Shaping a minibinder against a HEAT repeat protein

The starting design is a 63-residue helical minibinder that lays its first helix across the target, a HEAT repeat domain-containing protein from Streptomycetaceae. Every structure and binding outcome here comes from computation, not from experiment.

Target sequence: MAAAHDWARADVPWLAALGADVLADHPGPEALPGLVNELVGQWSAREWCGPDRTARRLARFGPDAAEAAPCLRRFWLHTPHSYERTAYLRALAAIDRDGLEHLYAESLWDCEETTRLLGIASAPTGPETLGRIAVLRDDPMETPEVRAAARTRLAAPTGSG

Starting binder sequence: MTKEEFKEARQIVSMARRWMKYNGITDFNDVETVEEALEEFLEEYGLEDKFDFDEEELLAYIR

Structure prediction before any mutation:
Amino acid sequence: MAAAHDWARADVPWLAALGADVLADHPGPEALPGLVNELVGQWSAREWCGPDRTARRLARFGPDAAEAAPCLRRFWLHTPHSYERTAYLRALAAIDRDGLEHLYAESLWDCEETTRLLGIASAPTGPETLGRIAVLRDDPMETPEVRAAARTRLAAPTGSG
Amino acid sequence: MTKEEFKEARQIVSMARRWMKYNGITDFNDVETVEEALEEFLEEYGLEDKFDFDEEELLAYIR
């Protein structure tokens, strides 16, 4: 952190940008209202690139960032940038853990490997979910990592162990 | 089906499922409803002839 403060004040543009970026990833509590406003503004402007970074910063506040949760859910649902969807789900998990079951279940059909892995780990136990996870386990077109995670989840006793 | 075709199908499926849920479809076992919704989705997004796999394959992956 101390080095990042020095970098952010440098006259060298790339070093200043690096320092600002590192500081922005470790926000103090006074940054929270600004981050919420940033996320809402990004949604209003339909800025699809960048809110994943805002979401990661908000996640560091945990439940104190609860005001951001509705906007994070909108981004999760509507973003055309599938590779950013994982960040929104992870941020919601840190901020507003209740009511994510359907997002995790839907993650089992996601096009992004990391999102499918989150779904395998966290989707609710039930016949539909376990059935979908078994499809992923047995799919020769699926990645080895997803197949292994699916196998592990299905080998666990009913109910999270 | 090639790995590239499968990846594309998965992207289309992911989009379609979100669109269907946004439009109030919650029972993916209702094959006729899902099939009709898939056709409407493909038409709305101009995807009817944009891939090398057929609608029946997509329908199988959606459910």

Along that helix, binder Phe6 rests on target Met141, Arg10 forms salt bridges with target Asp139 and Glu142, and Gln11 lies against target Cys111. Binder Arg17 and Lys21 pair with target Glu106, Arg18 pairs with target Asp110, and Tyr22 meets target His78. From the third helix, the backbone of binder Ile62 hydrogen-bonds to target Trp109.

Each trial alters the running best, initially this design. All replacements are in the binder, and every residue numbered above 63 belongs to the target.

Trial 1. Would phenylalanine in place of Ile62 and tyrosine in place of Arg63 make binding worse or better? Prediction: Worse. Both original residues lie by target Trp109, with Ile62 bonded through its backbone and Arg63 just grazing it. The variant has no reliable placement on the target; two aromatic rings may crowd this end.

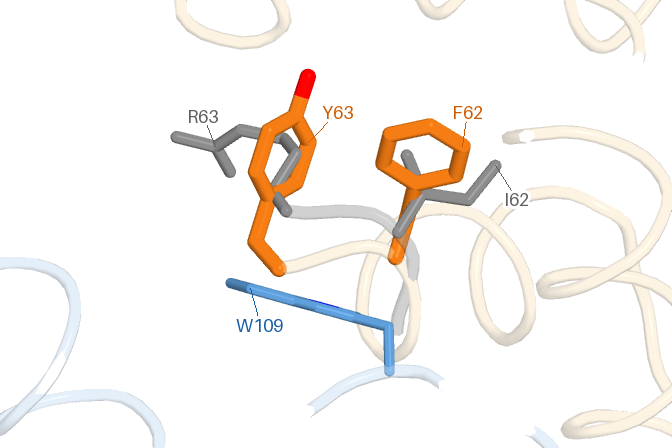
Phenylalanine in place of Ile62 and tyrosine in place of Arg63 beside target Trp109, with old side chains gray, new ones orange and target residues blue. These views use one predicted model apiece and draw its polar contacts as dashes; the description keeps to bonds found in a majority of the models.

Trial 2. With valine in place of Phe6, does binding match, exceed or fall short of the running best? Prediction: It roughly matches. Valine still meets target Met141, suggesting that a smaller nonpolar group can do the phenyl ring's job. The running best keeps Phe6.

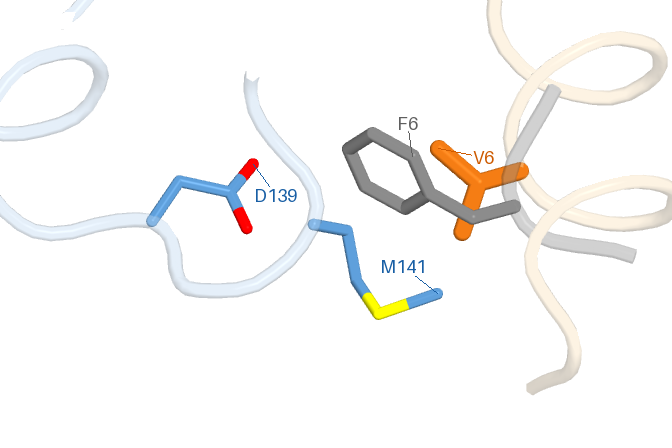
Valine in place of Phe6, with target Asp139 and Met141.

Trial 3. Would tyrosine in place of Thr2 and asparagine in place of Arg17 leave the design binding any differently? Prediction: Yes, more weakly. Thr2, near the chain's start, only brushes target Met141, whereas Arg17 pairs with Glu106 and leans on Trp109. No dependable complex emerges. Losing the arginine is a plausible cause, but the replacements are not separated.

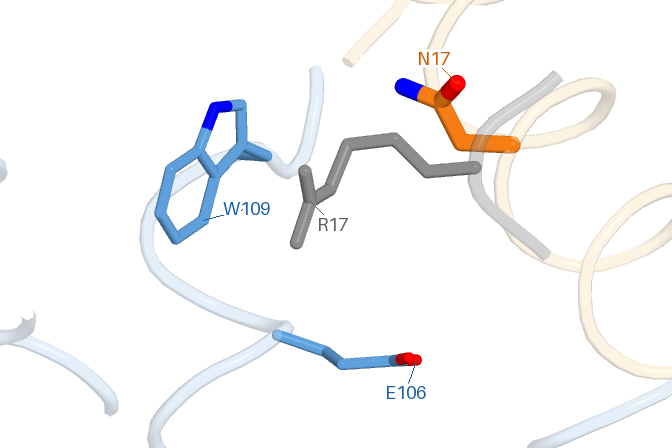
Asparagine in place of Arg17, with target Glu106 and Trp109.

Trial 4. Would tryptophan in place of Phe6 make this binder worse or better? Prediction: Better. The larger ring keeps target Met141 and also reaches Glu142. That broader coverage seems to outweigh the loss of binder Arg10's salt bridge to Asp139, and Arg10 also leaves the like-charged target Arg116. Trp6 is carried forward.

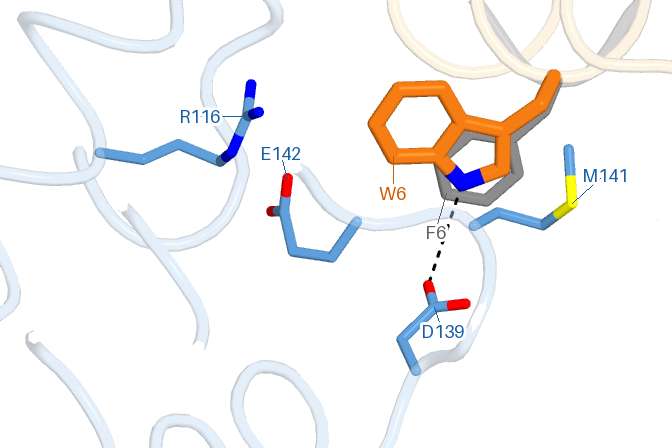
Tryptophan in place of Phe6, with target Arg116, Asp139, Met141 and Glu142.

Trial 5. Does a variant with isoleucine in place of Arg17 retain, exceed or fall short of the running best's binding? Prediction: It falls far short. Arginine offers a charge to target Glu106 and a long flank to Trp109. Short, branched isoleucine cannot form the salt bridge, which may be why the variant finds no convincing fit.

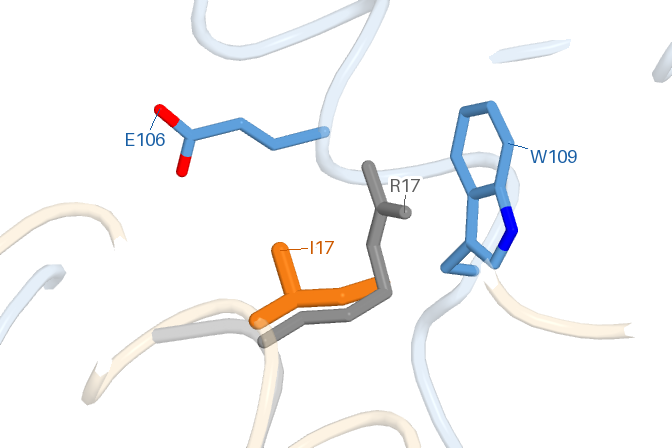
Isoleucine in place of Arg17, with target Glu106 and Trp109.

Trial 6. Would threonine in place of Lys3 and arginine in place of Trp6 change binding? Prediction: Yes, it weakens. Early in the first helix, Lys3 skims target Met141 while Trp6 covers Met141 and Glu142. The variant's position is uncertain, though a flexible, charged arginine is probably a poor substitute for a ring against methionine.

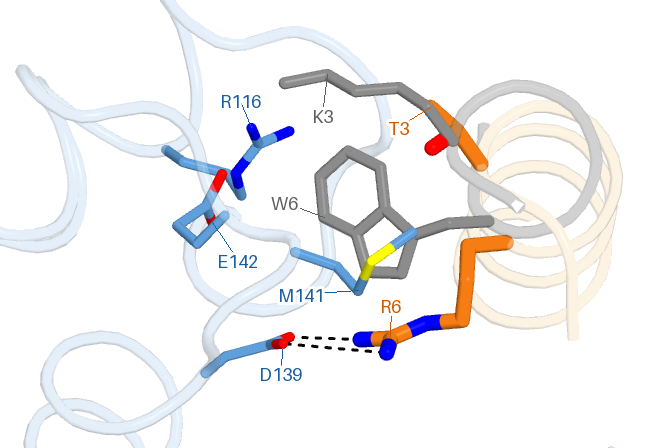
Arginine in place of Trp6 and threonine in place of Lys3, with target Met141 and Glu142.

Trial 7. Hypothetically, would tyrosine in place of Ser14 and phenylalanine in place of Arg18 make binding worse or better? Prediction: Far worse. At mid-helix, Ser14 sits against target Asp110 and Cys111, while Arg18 pairs with Asp110 and lies along Leu77 and Arg85. The variant cannot be placed with confidence. Crowding and the lost charge are both possible causes.

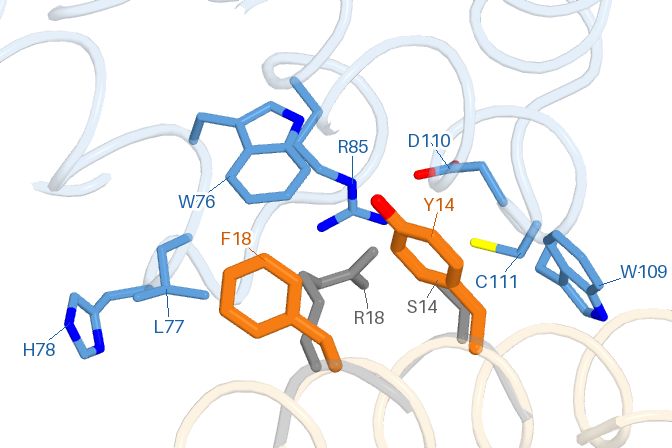
Phenylalanine in place of Arg18 and tyrosine in place of Ser14, overlaid on the earlier design's pose beside target Leu77, Arg85, Asp110 and Cys111.

Trial 8. With aspartate in place of Arg10 and threonine in place of Tyr22, does binding hold, rise or fall? Prediction: It falls sharply. In the running best, Arg10 hydrogen-bonds to the backbone of target Trp109 and touches Cys111, while Tyr22 rests on His78. No trustworthy arrangement results. Both new side chains may be too short, and aspartate may be repelled by nearby target acids.

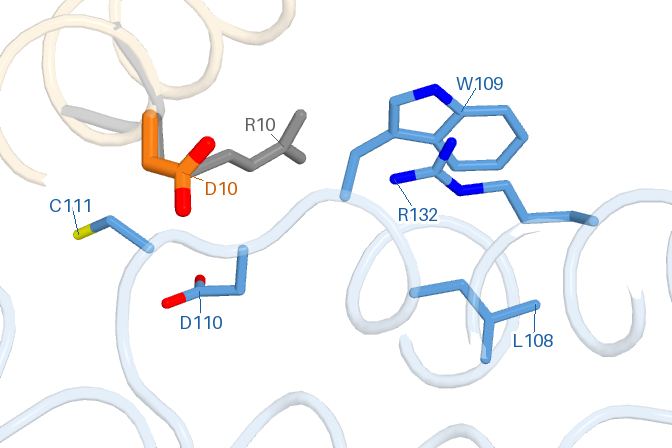
Aspartate in place of Arg10, overlaid on the earlier design's pose beside target Trp109, Asp110, Cys111 and Arg132.

Trial 9. Would tyrosine in place of Trp6 leave the design binding any differently? Prediction: Yes, more weakly. Tyrosine keeps target Met141 and adds a hydrogen bond to Asp139, but gives up Glu142. Tryptophan's broad surface appears to be worth more than that bond.

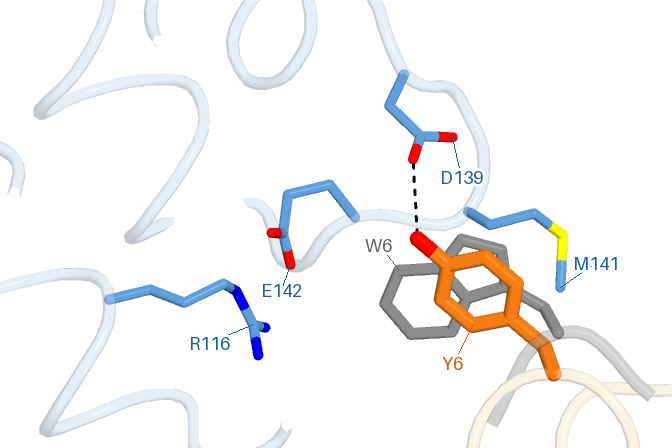
Tyrosine in place of Trp6, with target Asp139, Met141 and Glu142.

Trial 10. Would phenylalanine in place of Arg10 and tryptophan in place of Tyr22 make binding worse or better? Prediction: Worse. Phe10 lies against target Trp109, Cys111 and Arg116 but cannot make arginine's hydrogen bond to the Trp109 backbone. Trp22 touches target Leu77 as well as His78. The added packing apparently does not compensate, though either replacement could be responsible.

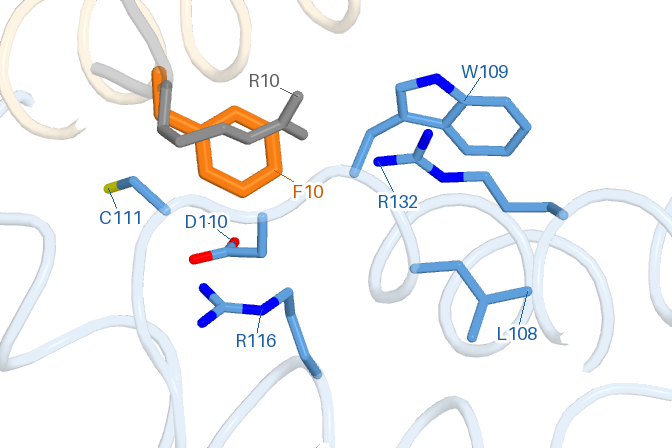
Phenylalanine in place of Arg10, with target Trp109, Cys111, Arg116 and Arg132.

Trial 11. With asparagine in place of Ser14 and valine in place of Ile62, does the design match, exceed or fall short of the running best? Prediction: It falls far short. Ser14 fits against target Asp110 and Cys111, and Ile62 bonds to Trp109, but the variant has no clear docking position. Valine could still make a backbone bond, so crowding at position 14 is a reasonable, unproven explanation.

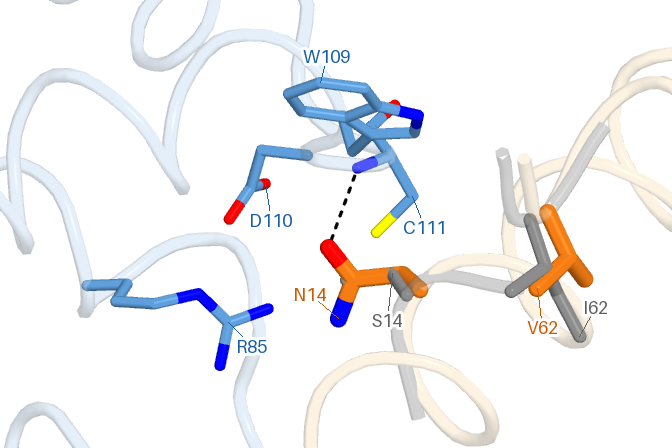
Asparagine in place of Ser14 and valine in place of Ile62, with target Arg85, Trp109, Asp110 and Cys111.

Trial 12. Would tryptophan in place of Gln11 and lysine in place of Arg63 change binding? Prediction: Yes, it becomes far stronger. Trp11 keeps glutamine's contact with target Cys111, settles against Pro80 and hydrogen-bonds to that proline's backbone. Binder Met15 now meets Thr79 and Pro80, although Ser14 and Lys21 lose some packing. Lys63 only grazes target Trp109 and Arg132, so the contacts point toward Trp11 without isolating it. Both replacements are carried forward.

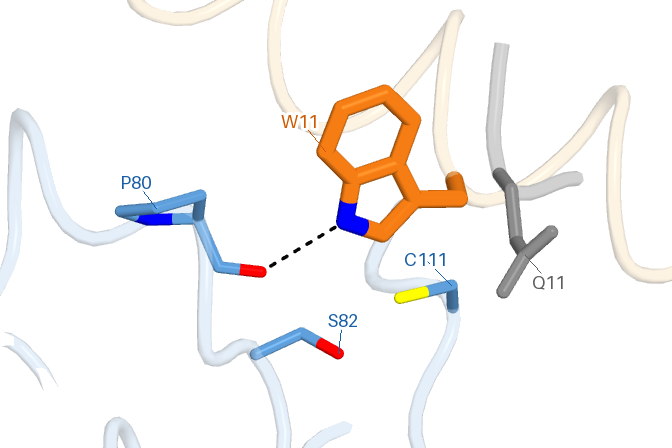
Tryptophan in place of Gln11, with target Pro80, Ser82 and Cys111.

Trial 13. Would leucine in place of Trp6 and arginine in place of Lys63 make this binder worse or better? Prediction: Worse. Leucine holds target Met141 but not Glu142, and Arg63 brushes Trp109 without reaching Arg132. New salt bridges, from binder Lys7 to Glu112 and from Arg10 to Asp139, seem not to make up the difference.

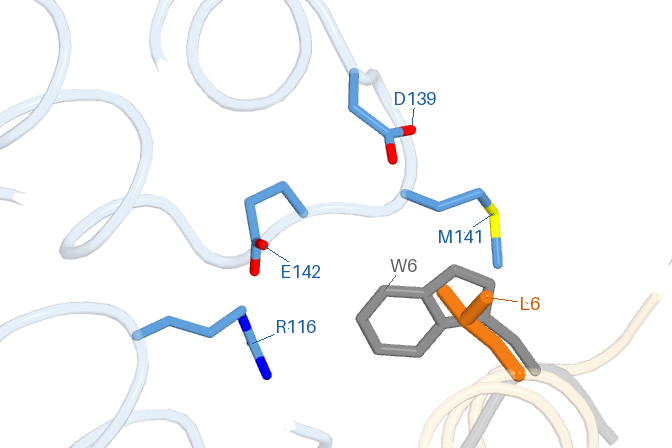
Leucine in place of Trp6, with target Asp139, Met141 and Glu142.

Trial 14. With methionine in place of Arg18 and histidine in place of Tyr45, does binding hold, rise or fall? Prediction: It falls a long way. Methionine preserves packing with target Trp76, Leu77 and Glu106 but loses Arg85 and the Asp110 salt bridge. Binder Trp11 also parts from Pro80, and Met15 from Thr79. Position 45, in the second helix, makes no lasting target contact either way, so the lost charge is the likelier cause.

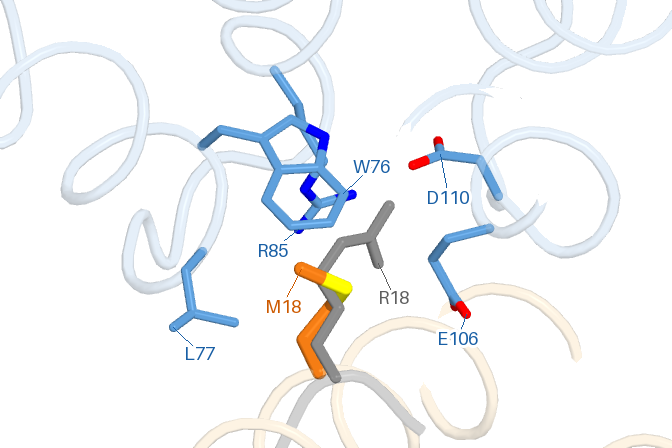
Methionine in place of Arg18, with target Trp76, Leu77, Arg85, Glu106 and Asp110.

Trial 15. Would glutamine in place of Glu5 and leucine in place of Tyr22 leave the design binding any differently? Prediction: Yes, more strongly. Leucine rests on target Leu77, as tyrosine does by this stage, and neither residue at position 5 steadily touches the target. Binder Arg18 gains a hydrogen bond to the Trp76 backbone, while Ser14 loses its packing against Asp110. The helix may sit more favorably, but the replaced residues' own contacts do not explain the gain. Both replacements are carried forward.

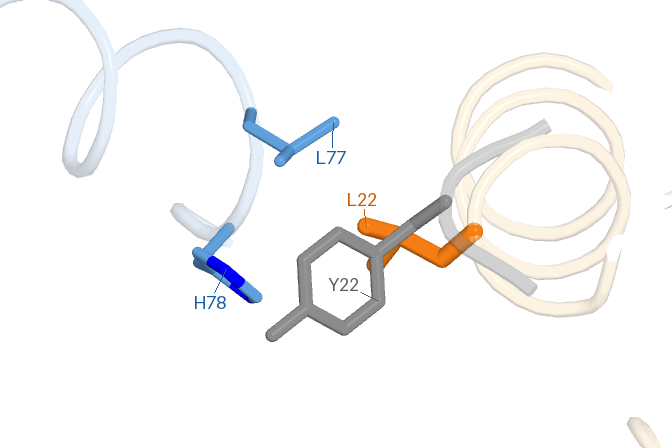
Leucine in place of Tyr22, with target Leu77 and His78.

Trial 16. Would leucine in place of Trp6 and arginine in place of Tyr61 make binding worse or better? Prediction: Neither, essentially. Leucine again keeps target Met141 and loses Glu142. In the third helix, Arg61 skims Trp109 as tyrosine does, along with Arg132 and Asp139. Binder Lys7 and Arg10 gain salt bridges, while Arg10 and Arg18 lose hydrogen bonds to the target backbone. These shifts may cancel, and the running best stays.

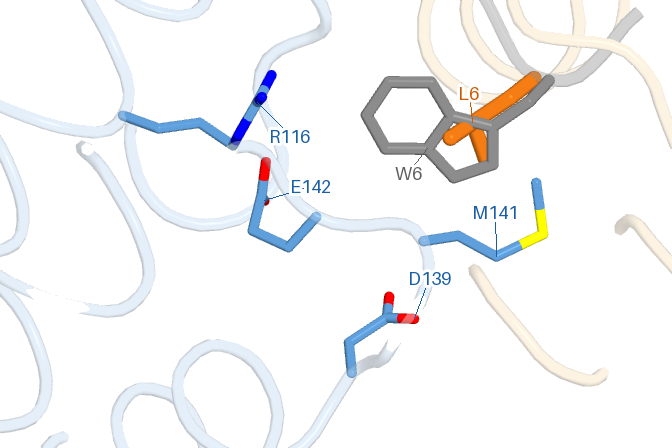
Leucine in place of Trp6, with target Arg116, Asp139, Met141 and Glu142.

Trial 17. With alanine in place of Arg17 and histidine in place of Arg18, does the design match, exceed or fall short of the running best? Prediction: It falls far short. The arginines pair with target Glu106 and Asp110 and lie against Trp109, Trp76 and Leu77. Alanine and mostly neutral histidine lack their reach and charge, which probably explains why no credible complex appears.

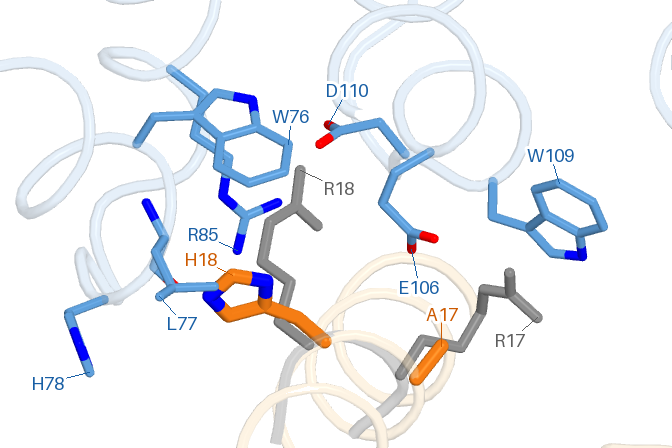
Histidine in place of Arg18 and alanine in place of Arg17, overlaid on the earlier design's pose beside target Trp76, Glu106, Trp109 and Asp110.

Trial 18. Would glutamate in place of Ala60 and arginine in place of Tyr61 change binding? Prediction: Yes, it becomes far weaker. Before and after, position 60 has no steady partner on the target and position 61 only brushes Trp109. Binder Lys3 and Arg10 lose their hydrogen bonds to the backbones of Met141 and Trp109, respectively, suggesting an indirect effect on the first helix.

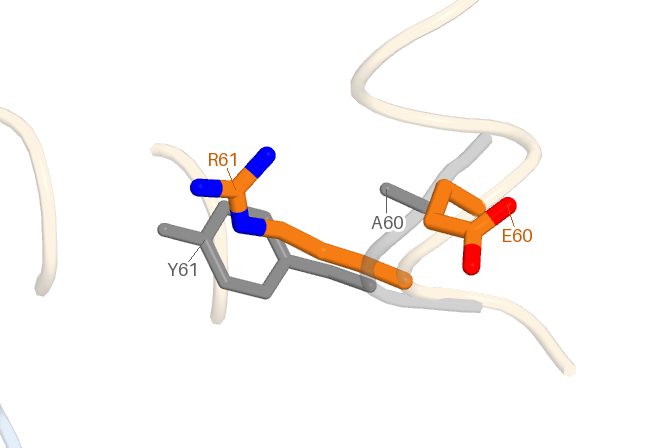
Arginine in place of Tyr61 and glutamate in place of Ala60, with no target residue near enough to draw.

Trial 19. Would arginine in place of Tyr61, on its own, make binding worse or better? Prediction: Worse. Arg61 keeps a glancing contact with target Trp109 and approaches the like-charged Arg132. Binder Arg10 meets Arg116 and loses its bond to the Trp109 backbone, a possible source of the penalty. By comparison, Glu60 appears to add harm in trial 18, while Leu6 appears to offset Arg61 in trial 16.

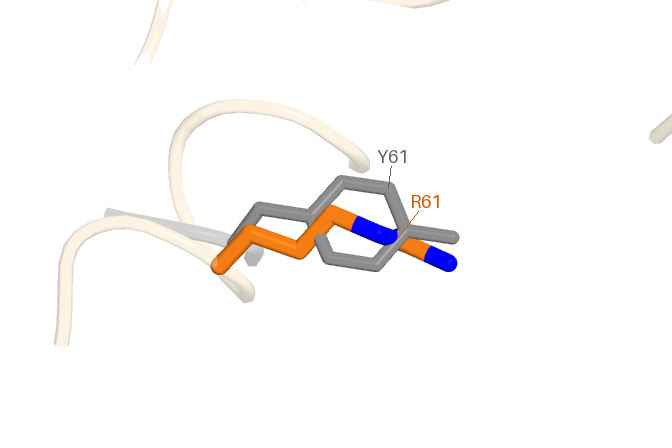
Arginine in place of Tyr61, with no target residue near enough to draw.

The overall best is the design from trial 15, carrying Gln5, Trp6, Trp11, Leu22 and Lys63. It is predicted to bind far better than the start, and its interface is modelled with confidence.

Final binder sequence: MTKEQWKEARWIVSMARRWMKLNGITDFNDVETVEEALEEFLEEYGLEDKFDFDEEELLAYIK

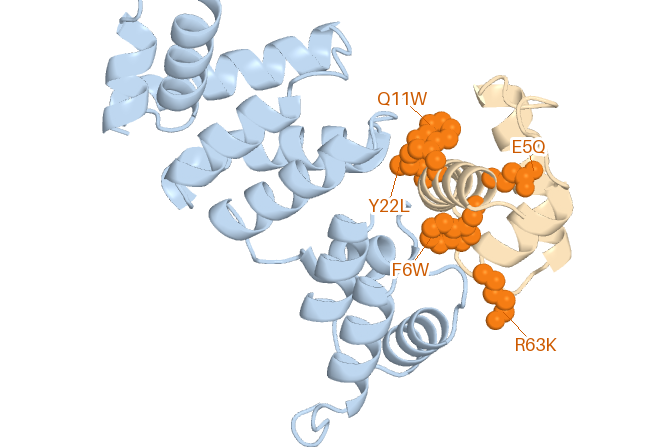
The whole final complex, with the target pale blue, the binder pale orange and side chains that differ from the start as orange spheres.

For this target, the predictions favor a first helix with a positively charged core of contacts. They favor arginine at binder position 17 for target Glu106 and Trp109, with Lys21 alongside. Paired replacements also support arginine at 18 for target Asp110, arginine at 10 for the Trp109 backbone, and a small serine at 14, which finally hydrogen-bonds to target Arg85.

Around these, the predictions favor broad or nonpolar side chains. Tryptophan at 6 covers target Met141 and Glu142 and outdoes phenylalanine and tyrosine, although its advantage over leucine depends on the rest of the design. Tryptophan at 11 and Met15 cover target Pro80, and leucine at 22 meets Leu77; Trp11 and Leu22 each arrive with a partner replacement, so their individual worth is inferred.

The predictions argue against removing the arginines at 10, 17 and 18 or enlarging Ser14. They also discourage added charge at 60 and 61 and paired aromatics at 62 and 63, near the binder's backbone bond to target Trp109.